Binder mutations at the interface with a Myxococcales response regulator

The surface that the binder covers is a helical face and its neighbouring loops, where nonpolar side chains lie between charged ones. It belongs to a two-component system response regulator from Myxococcales, and the binder is a 63-residue helical minibinder. All structures and effects reported here come from computational prediction, and none is measured.

Target sequence: MSEKTVLIVDDDATFRQVLAGSLRRRGFKVLVAGSVEEGISEAEAWKPDYATVDLVMPGGGLALVEALVQSWPDMRVVVLTGFGSIATAVRAVKLGAVQYLTKPATAAQICAAFLDEEPPEEPAASAEPQNLSLDVLEWEHLQRVLDETGGNVSEAARRLDMHRRTLQRKLRRGAPHEGDRPLSEGGARSK

Starting binder sequence: SPREEKKRRLIAELTRKFIDHVKEQLEKAKKAGGDPKVLREVIYAIDDQYIPYVYYVKKVENL

The predicted pose of the binder on its target:
Amino acid sequence: MSEKTVLIVDDDATFRQVLAGSLRRRGFKVLVAGSVEEGISEAEAWKPDYATVDLVMPGGGLALVEALVQSWPDMRVVVLTGFGSIATAVRAVKLGAVQYLTKPATAAQICAAFLDEEPPEEPAASAEPQNLSLDVLEWEHLQRVLDETGGNVSEAARRLDMHRRTLQRKLRRGAPHEGDRPLSEGGARSK
Amino acid sequence: SPREEKKRRLIAELTRKFIDHVKEQLEKAKKAGGDPKVLREVIYAIDDQYIPYVYYVKKVENL
Repeated sequence: MSEKTVLIVDDDATFRQVLAGSLRRRGFKVLVAGSVEEGISEAEAWKPDYATVDLVMPGGGLALVEALVQSWPDMRVVVLTGFGSIATAVRAVKLGAVQYLTKPATAAQICAAFLDEEPPEEPAASAEPQNLSLDVLEWEHLQRVLDETGGNVSEAARRLDMHRRTLQRKLRRGAPHEGDRPLSEGGARSK
Repeated sequence: SPREEKKRRLIAELTRKFIDHVKEQLEKAKKAGGDPKVLREVIYAIDDQYIPYVYYVKKVENL
């Protein structure tokens, strides 16, 4: 009875280690890689049963998914992505990934995806801080409204119920850090 | 600075929510009296909140 092996490919060392610990506690043998190149090397050496691939990595997470699926077609690859990368995640599934999940994905959600099982209910929304989501949600909302108006800043500001100068200042500041993920609104009551 | 104060407040909120979750899970374990199934569930529940906690703290630090 062989122990199932998971390869985690993610350039975020802290996230990689925490996820690895959780999967090991669930009974997996876990290999880690911090880059596309390391991911290929570990896959060649160990031929894991499962892999998670972060799409937002230097060197191209999507290219890694393609290489893994083509070289080891029995490997079940789950993609982890930021919320704004849905088109890329769909492309990864078309290349042969079995599922995509938005970060931060839990070990329970990842295991369910590996097995084509119904994922557990999302962690209670109260576990997510509402204040963290404001900057990311605001930026995504600004971008959606601006797109809906065809780039018309005056009309976008009007729809957002803010002064044009305020919107222009926010647009000059730019996006939150790369790899940011929009947070779902918590179920906690607001005061 | 206002930005650094906002970062500290967000991290404190993340930490408070995680600690409250751990306390809740430890009470569940106490009530179960060492039942191995419940202890395993508690460990998994803590892990499944620790992963997003670490992820979001890093996002706030990088703002």

At the outset, the binder's second helix lies across target Phe15, Val18, Leu19 and Pro104, with salt bridges to target Asp12, Arg25 and Arg26. All mutations are in the binder, and each mutant is compared with the parent, the best design up to that point.

1. In p.Tyr44Asp+p.Lys59Gln, the original tyrosine rests against target Arg26 and the lysine has no stable partner. If these mutations were made, binding would probably be compromised. The mutant cannot be placed reliably on the target. Aspartate may be too short to replace an aromatic ring against the arginine, despite its complementary charge. The parent is retained.

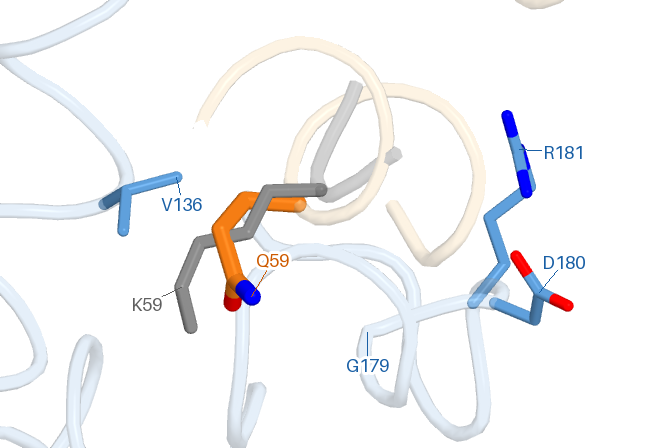
The p.Lys59Gln site near target Val136, Asp180 and Arg181, with the old side chain gray, the new one orange and target residues blue. Here and below, any dashes link polar atoms that lie close in one sampled model; only those that persist from model to model count as bonds in the text.

2. The mutant p.Glu13Phe+p.Tyr44Glu replaces a glutamate with no lasting target contact and the tyrosine beside target Arg26. It is a weaker predicted binder than the parent and is set aside. Again the binding mode is uncertain. Both acidic replacements of Tyr44 accompany a decline, suggesting that the ring matters, although neither is tested alone.

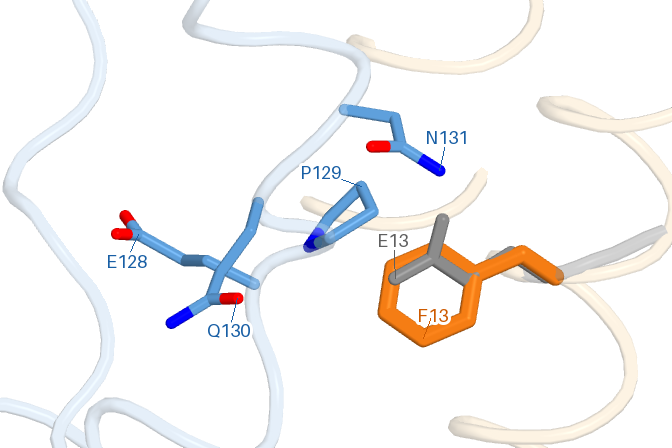
The p.Glu13Phe mutation, overlaid on the parent's pose, near target Glu128, Pro129, Gln130 and Asn131.

3. Consider p.Arg3Ala+p.Lys59Arg, at two positions that do not consistently reach the target. Predicted binding is about the same, and the parent stays. The binder shifts, Arg59 grazes target Phe83, and binder Asp47 gains a hydrogen bond to target Ser22. Ala3 remains out of contact, so the mutations appear too peripheral to matter here.

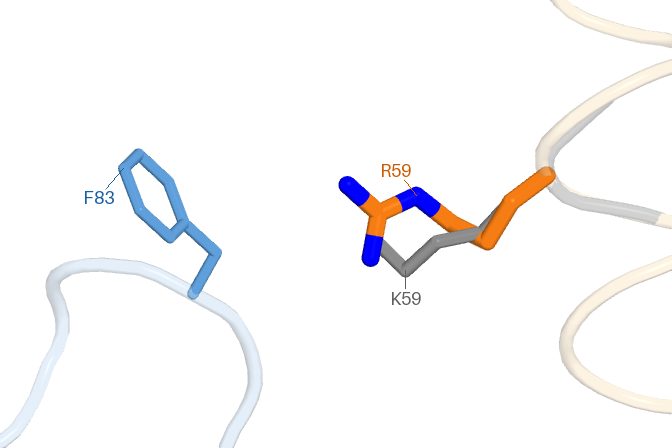
The p.Lys59Arg mutation beside target Phe83, with the parent overlaid on the new pose.

4. We turn to p.Asp47Ser+p.Ile51Lys. The aspartate contacts target Ser22 and pairs with Arg25, while the isoleucine sits against target Phe15, Val18, Leu19 and Thr106. The mutations greatly hurt predicted binding and are dropped. No dependable complex emerges. Burying a charge in a hydrophobic patch is a likely cause, and the serine also cannot form the salt bridge.

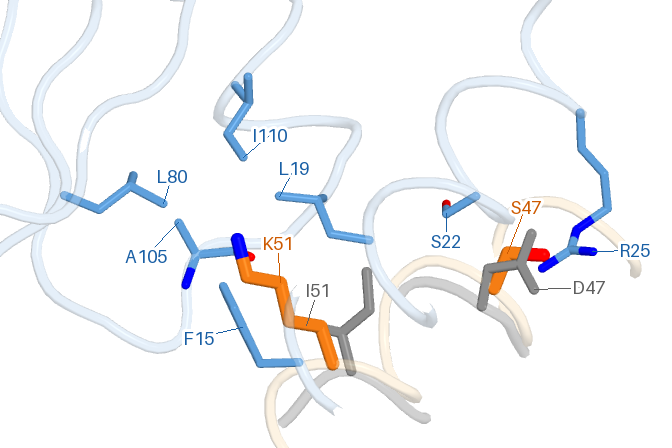
The p.Asp47Ser+p.Ile51Lys mutations, overlaid on the parent's pose, near target Phe15, Leu19, Ser22 and Arg25.

5. In p.Tyr55Trp+p.Lys59Gln, the original tyrosine lies on target Lys103 and Pro104, and the lysine is unengaged. With these mutations, binding would probably improve, and this mutant becomes the parent. In a shifted pose, Trp55 keeps the old partners and adds target Phe15, Phe83, Leu134 and Leu137, while Gln59 meets Leu137. Binder Glu13 and Asp47 gain hydrogen bonds to the target Gln130 backbone and Ser22, respectively. The larger ring plausibly fills a hydrophobic pocket, though Gln59 may share the credit.

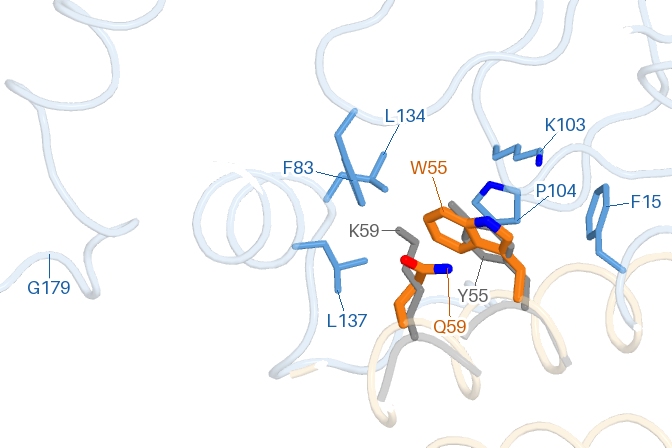
The p.Tyr55Trp+p.Lys59Gln mutations among target Phe15, Phe83, Lys103, Pro104, Leu134 and Leu137.

6. The mutant p.Pro52Asp+p.Leu63Glu alters a proline against target Pro104 and Thr106 and a terminal leucine against target Glu140. It is a much weaker predicted binder and is discarded. The binder moves, leaving Asp52 scarcely in reach of Pro104 and Glu63 against target Ser133 and Leu134. Its first helix loses contacts with target Glu128, Pro129 and Gln130. A carboxylate probably suits the surface around Pro104 poorly, and Glu140 may repel Glu63.

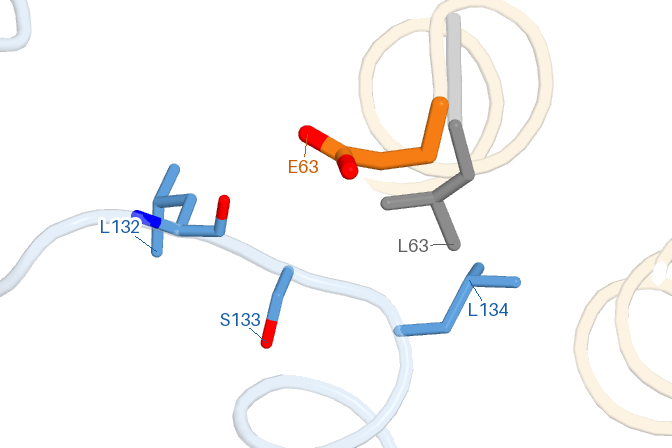
The p.Leu63Glu mutation near target Leu132, Ser133 and Leu134, with the parent overlaid on the new pose.

7. Consider p.Lys17Asn+p.Lys58Arg. Lys17 touches target Pro129 and hydrogen-bonds to the Glu128 backbone, and Lys58 pairs with target Asp12. The model leaves binding essentially unchanged, so the parent stands. Asn17 bonds to the target Ser126 backbone instead and Arg58 preserves the salt bridge, although binder Val54 loses target Thr14. The polar interactions seem to be exchanged for equivalent ones.

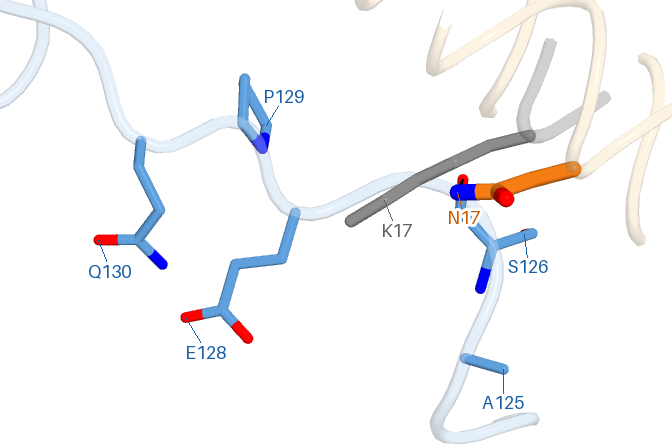
The p.Lys17Asn mutation beside target Ser126, Glu128 and Pro129.

8. We next examine p.Lys6Tyr+p.Leu63Met, where the lysine has no regular partner and the leucine contacts target Glu140. The pair helps predicted binding and is carried forward. Tyr6 lies against target Arg181 and Pro182, Met63 keeps Glu140, and binder Gln49 gains a hydrogen bond to the target Ala125 backbone. The added aromatic contact may contribute, but the two mutations are not separated.

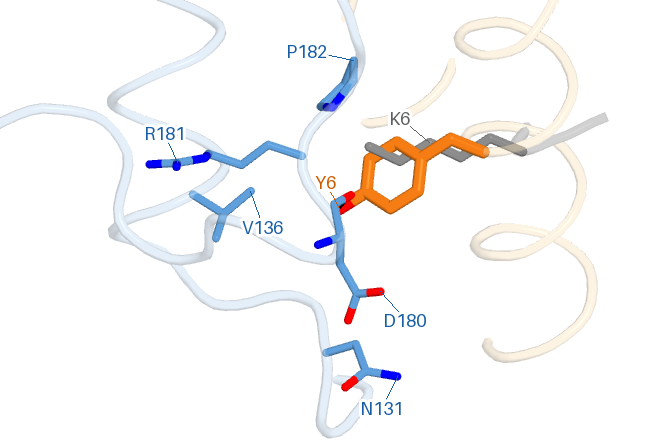
The p.Lys6Tyr mutation near target Asn131, Arg181 and Pro182.

9. In p.Leu10Ala+p.Trp55Tyr, the original leucine meets target Leu132, and the tryptophan contacts target Phe15, Phe83, Lys103, Pro104 and Leu137. If both were shortened in this way, binding would probably be severely compromised, so the parent is kept. Ala10 only brushes Leu132, and Tyr55 retains just Lys103 and Pro104. The pose shifts, and binder Lys17 and Gln49 lose hydrogen bonds to the target backbone. Reduced hydrophobic contact on both helices is the likely explanation.

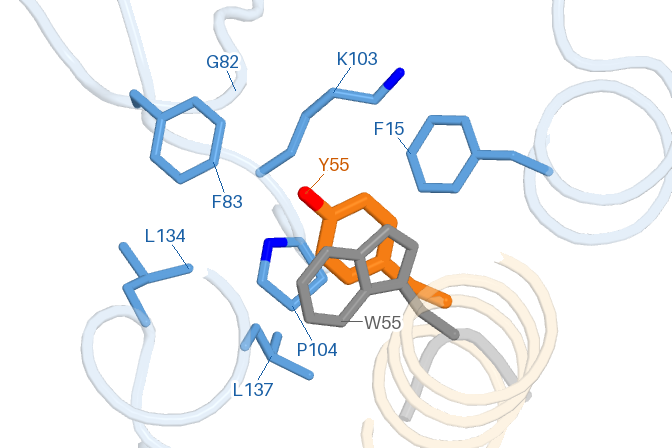
The p.Trp55Tyr mutation among target Phe15, Phe83, Lys103, Pro104 and Leu137.

10. The mutant p.Asp48Lys+p.Asn62Asp changes an aspartate that pairs with target Arg26 and touches Thr106, and an asparagine whose backbone bonds to target Arg144. It is a far weaker predicted binder and is not pursued. Its position on the target is unresolved. Charge reversal beside Arg26 is the more likely cause, since a backbone hydrogen bond at position 62 need not depend on the side chain.

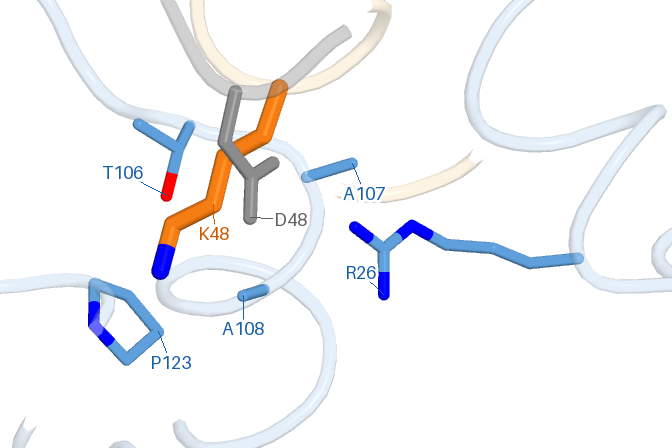
The p.Asp48Lys mutation, overlaid on the parent's pose, near target Arg26, Thr106, Ala107 and Ala108.

11. Consider p.Tyr56Met+p.Lys58Arg. The tyrosine spans target Pro104, Ala127, Glu128 and Leu137, and the lysine pairs with target Asp12. Computed binding worsens, and the parent remains. The binder shifts, with Met56 contacting target Leu134 and Leu137, and Arg58 keeping the salt bridge while reaching target Thr14. Binder Lys17 and Val54 lose contacts, although Asp48 gains hydrogen bonds. Because Arg58 is tolerated in mutant 7, loss of the broad tyrosine ring is the likelier cause.

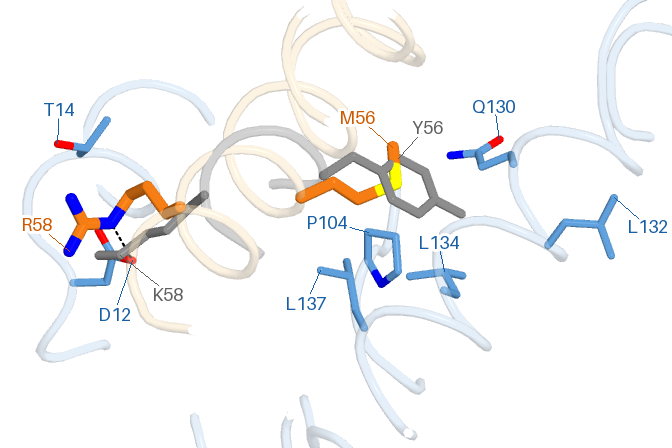
The p.Tyr56Met+p.Lys58Arg mutations near target Asp12, Thr14, Pro104, Leu134 and Leu137.

12. We come to p.Tyr6Arg+p.Trp55Tyr, which replaces the ring against target Arg181 and Pro182 and the tryptophan in the pocket by target Phe15 and Phe83. The pair hurts predicted binding and is not adopted. Arg6 forms a salt bridge with target Glu140, but Tyr55 again reaches only Lys103 and Pro104. The pose shifts, and binder Lys17, Gln49 and Val54 lose contacts. Together with mutant 9, this points to a preference for tryptophan at position 55.

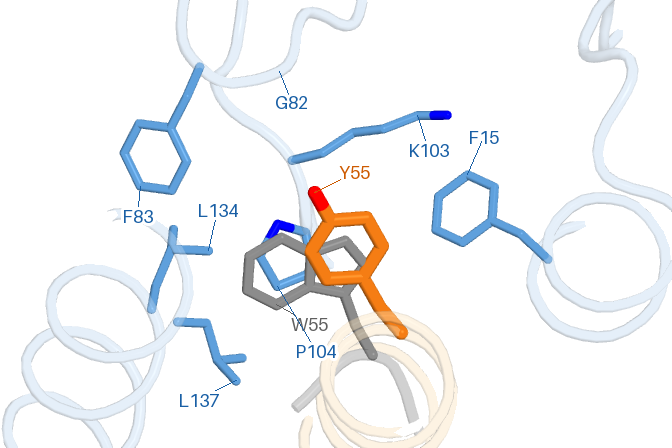
The p.Trp55Tyr mutation near target Phe15, Phe83, Lys103, Pro104 and Leu134.

13. In p.Gln49Tyr+p.Pro52Ile, the original glutamine bonds to the backbone of target Ala125 and Ala127, and the proline rests on target Pro104 and Thr106. These mutations would probably improve binding, and they define the new parent. Tyr49 contacts target Pro123 and Ala127 and bonds to the Ser126 backbone, while Ile52 adds target Ala124 to the proline's partners. As the binder shifts, its Asp48 bonds to the target Ala107 and Ala108 backbone, Asp47 loses its bond to Ser22, and Trp55 leaves Phe15. Isoleucine may both extend the nonpolar contact and suit the helix better than proline.

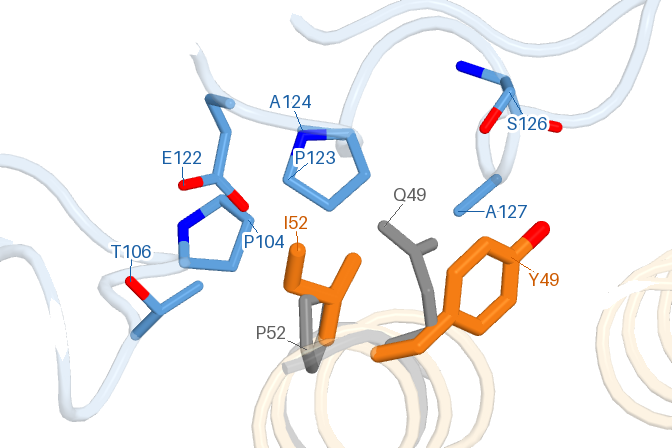
The p.Gln49Tyr+p.Pro52Ile mutations near target Pro104, Thr106, Pro123, Ala124, Ser126 and Ala127.

14. The mutant p.Arg9Asp+p.Tyr49Asp replaces an arginine that skims target Arg189 and the tyrosine against target Pro123, Ser126 and Ala127. Its predicted binding is comparable to that of the parent, which is retained. Neither aspartate holds a target contact, while binder Lys17 now touches target Pro129. Tyr49 thus appears dispensable, which hints that Ile52 matters more in mutant 13.

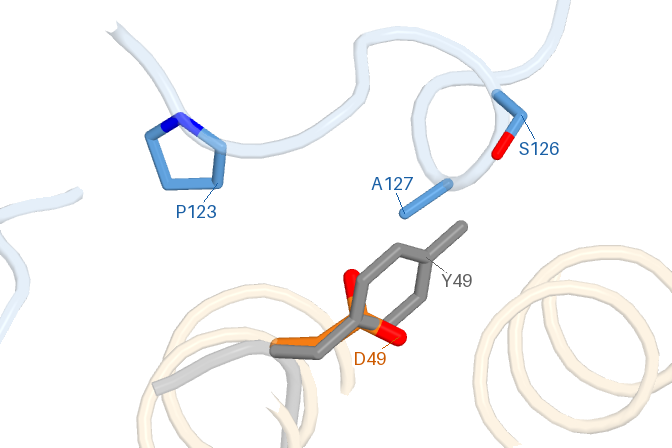
The p.Tyr49Asp mutation beside target Pro123, Ser126 and Ala127.

15. Consider p.Asp47Ala+p.Ile52Glu. The aspartate engages target Ser22 and Arg25, and the isoleucine covers target Pro104, Thr106 and Ala124. Modelled binding worsens sharply, and the mutations are dropped. The prediction settles on no credible arrangement. Removing the salt bridge, as in mutant 4, and placing an acid at position 52, as in mutant 6, could each be responsible.

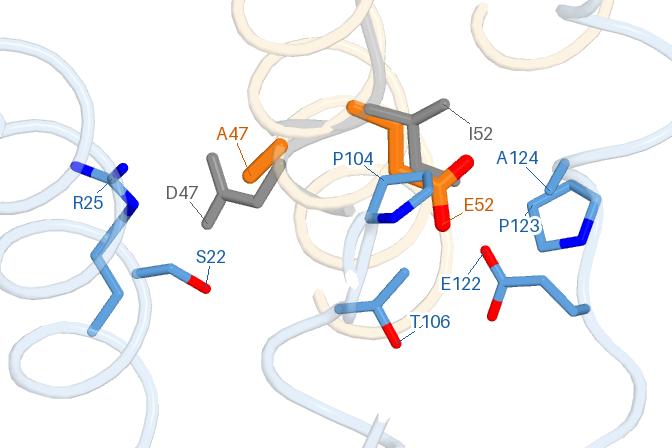
The p.Asp47Ala+p.Ile52Glu mutations, overlaid on the parent's pose, near target Ser22, Arg25, Pro104, Thr106 and Ala124.

16. We turn to p.Tyr6Gln+p.Leu14Met. In this parent the tyrosine bonds to the target Asn131 backbone, and the leucine touches target Pro129. The pair makes little difference to predicted binding and is not kept. Gln6 has no persistent partner, whereas Met14 preserves the Pro129 contact. Binder Ile52 gains target Ala127, while Glu13 loses Pro129 and Trp55 loses Leu134. Methionine seems an adequate substitute, and the ring at position 6 appears unnecessary in this setting.

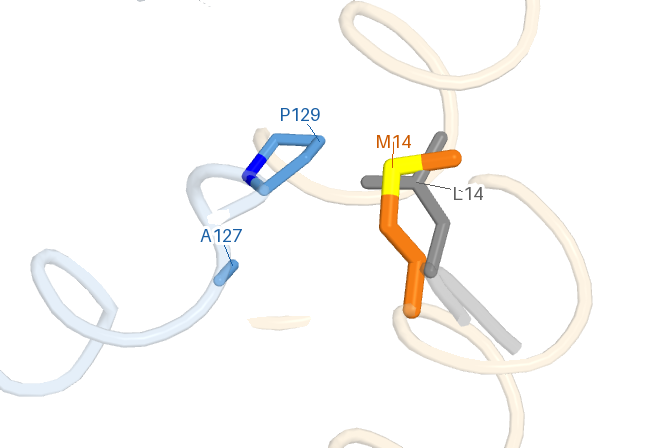
The p.Leu14Met mutation beside target Ala127 and Pro129.

The best design overall is mutant 13, which carries p.Lys6Tyr+p.Gln49Tyr+p.Pro52Ile+p.Tyr55Trp+p.Lys59Gln+p.Leu63Met. It is predicted to bind far better than the starting binder, and its interface is modelled with confidence.

Final binder sequence: SPREEYKRRLIAELTRKFIDHVKEQLEKAKKAGGDPKVLREVIYAIDDYYIIYVWYVKQVENM

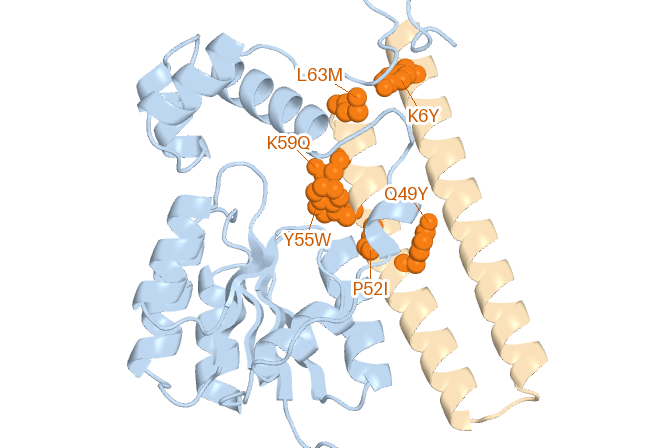
The final complex, with the target pale blue, the binder pale orange and side chains that differ from the start as orange spheres.

The predictions favor a binder whose second helix presents a hydrophobic core, although paired mutations make each assignment an inference. Binder Ile51 covers target Phe15, Val18 and Leu19, and a nonpolar residue such as Ile52 covers Pro104, Thr106 and Ala124. Position 55 suits tryptophan, which reaches target Phe83, Leu134 and Leu137, and positions 44 and 56 suit aromatic rings. Around this core, the predictions favor acids at binder positions 47 and 48, facing target Arg25 and Arg26, and lysine or arginine at 58, facing Asp12. On the first helix, Leu10 and either leucine or methionine at 14 meet target Leu132 and Pro129. Binder positions 6, 9, 17 and 49 appear more permissive. The changes to avoid are charges at 51 or 52, loss of the acids at 47 or 48, and smaller side chains at 10, 44, 55 or 56.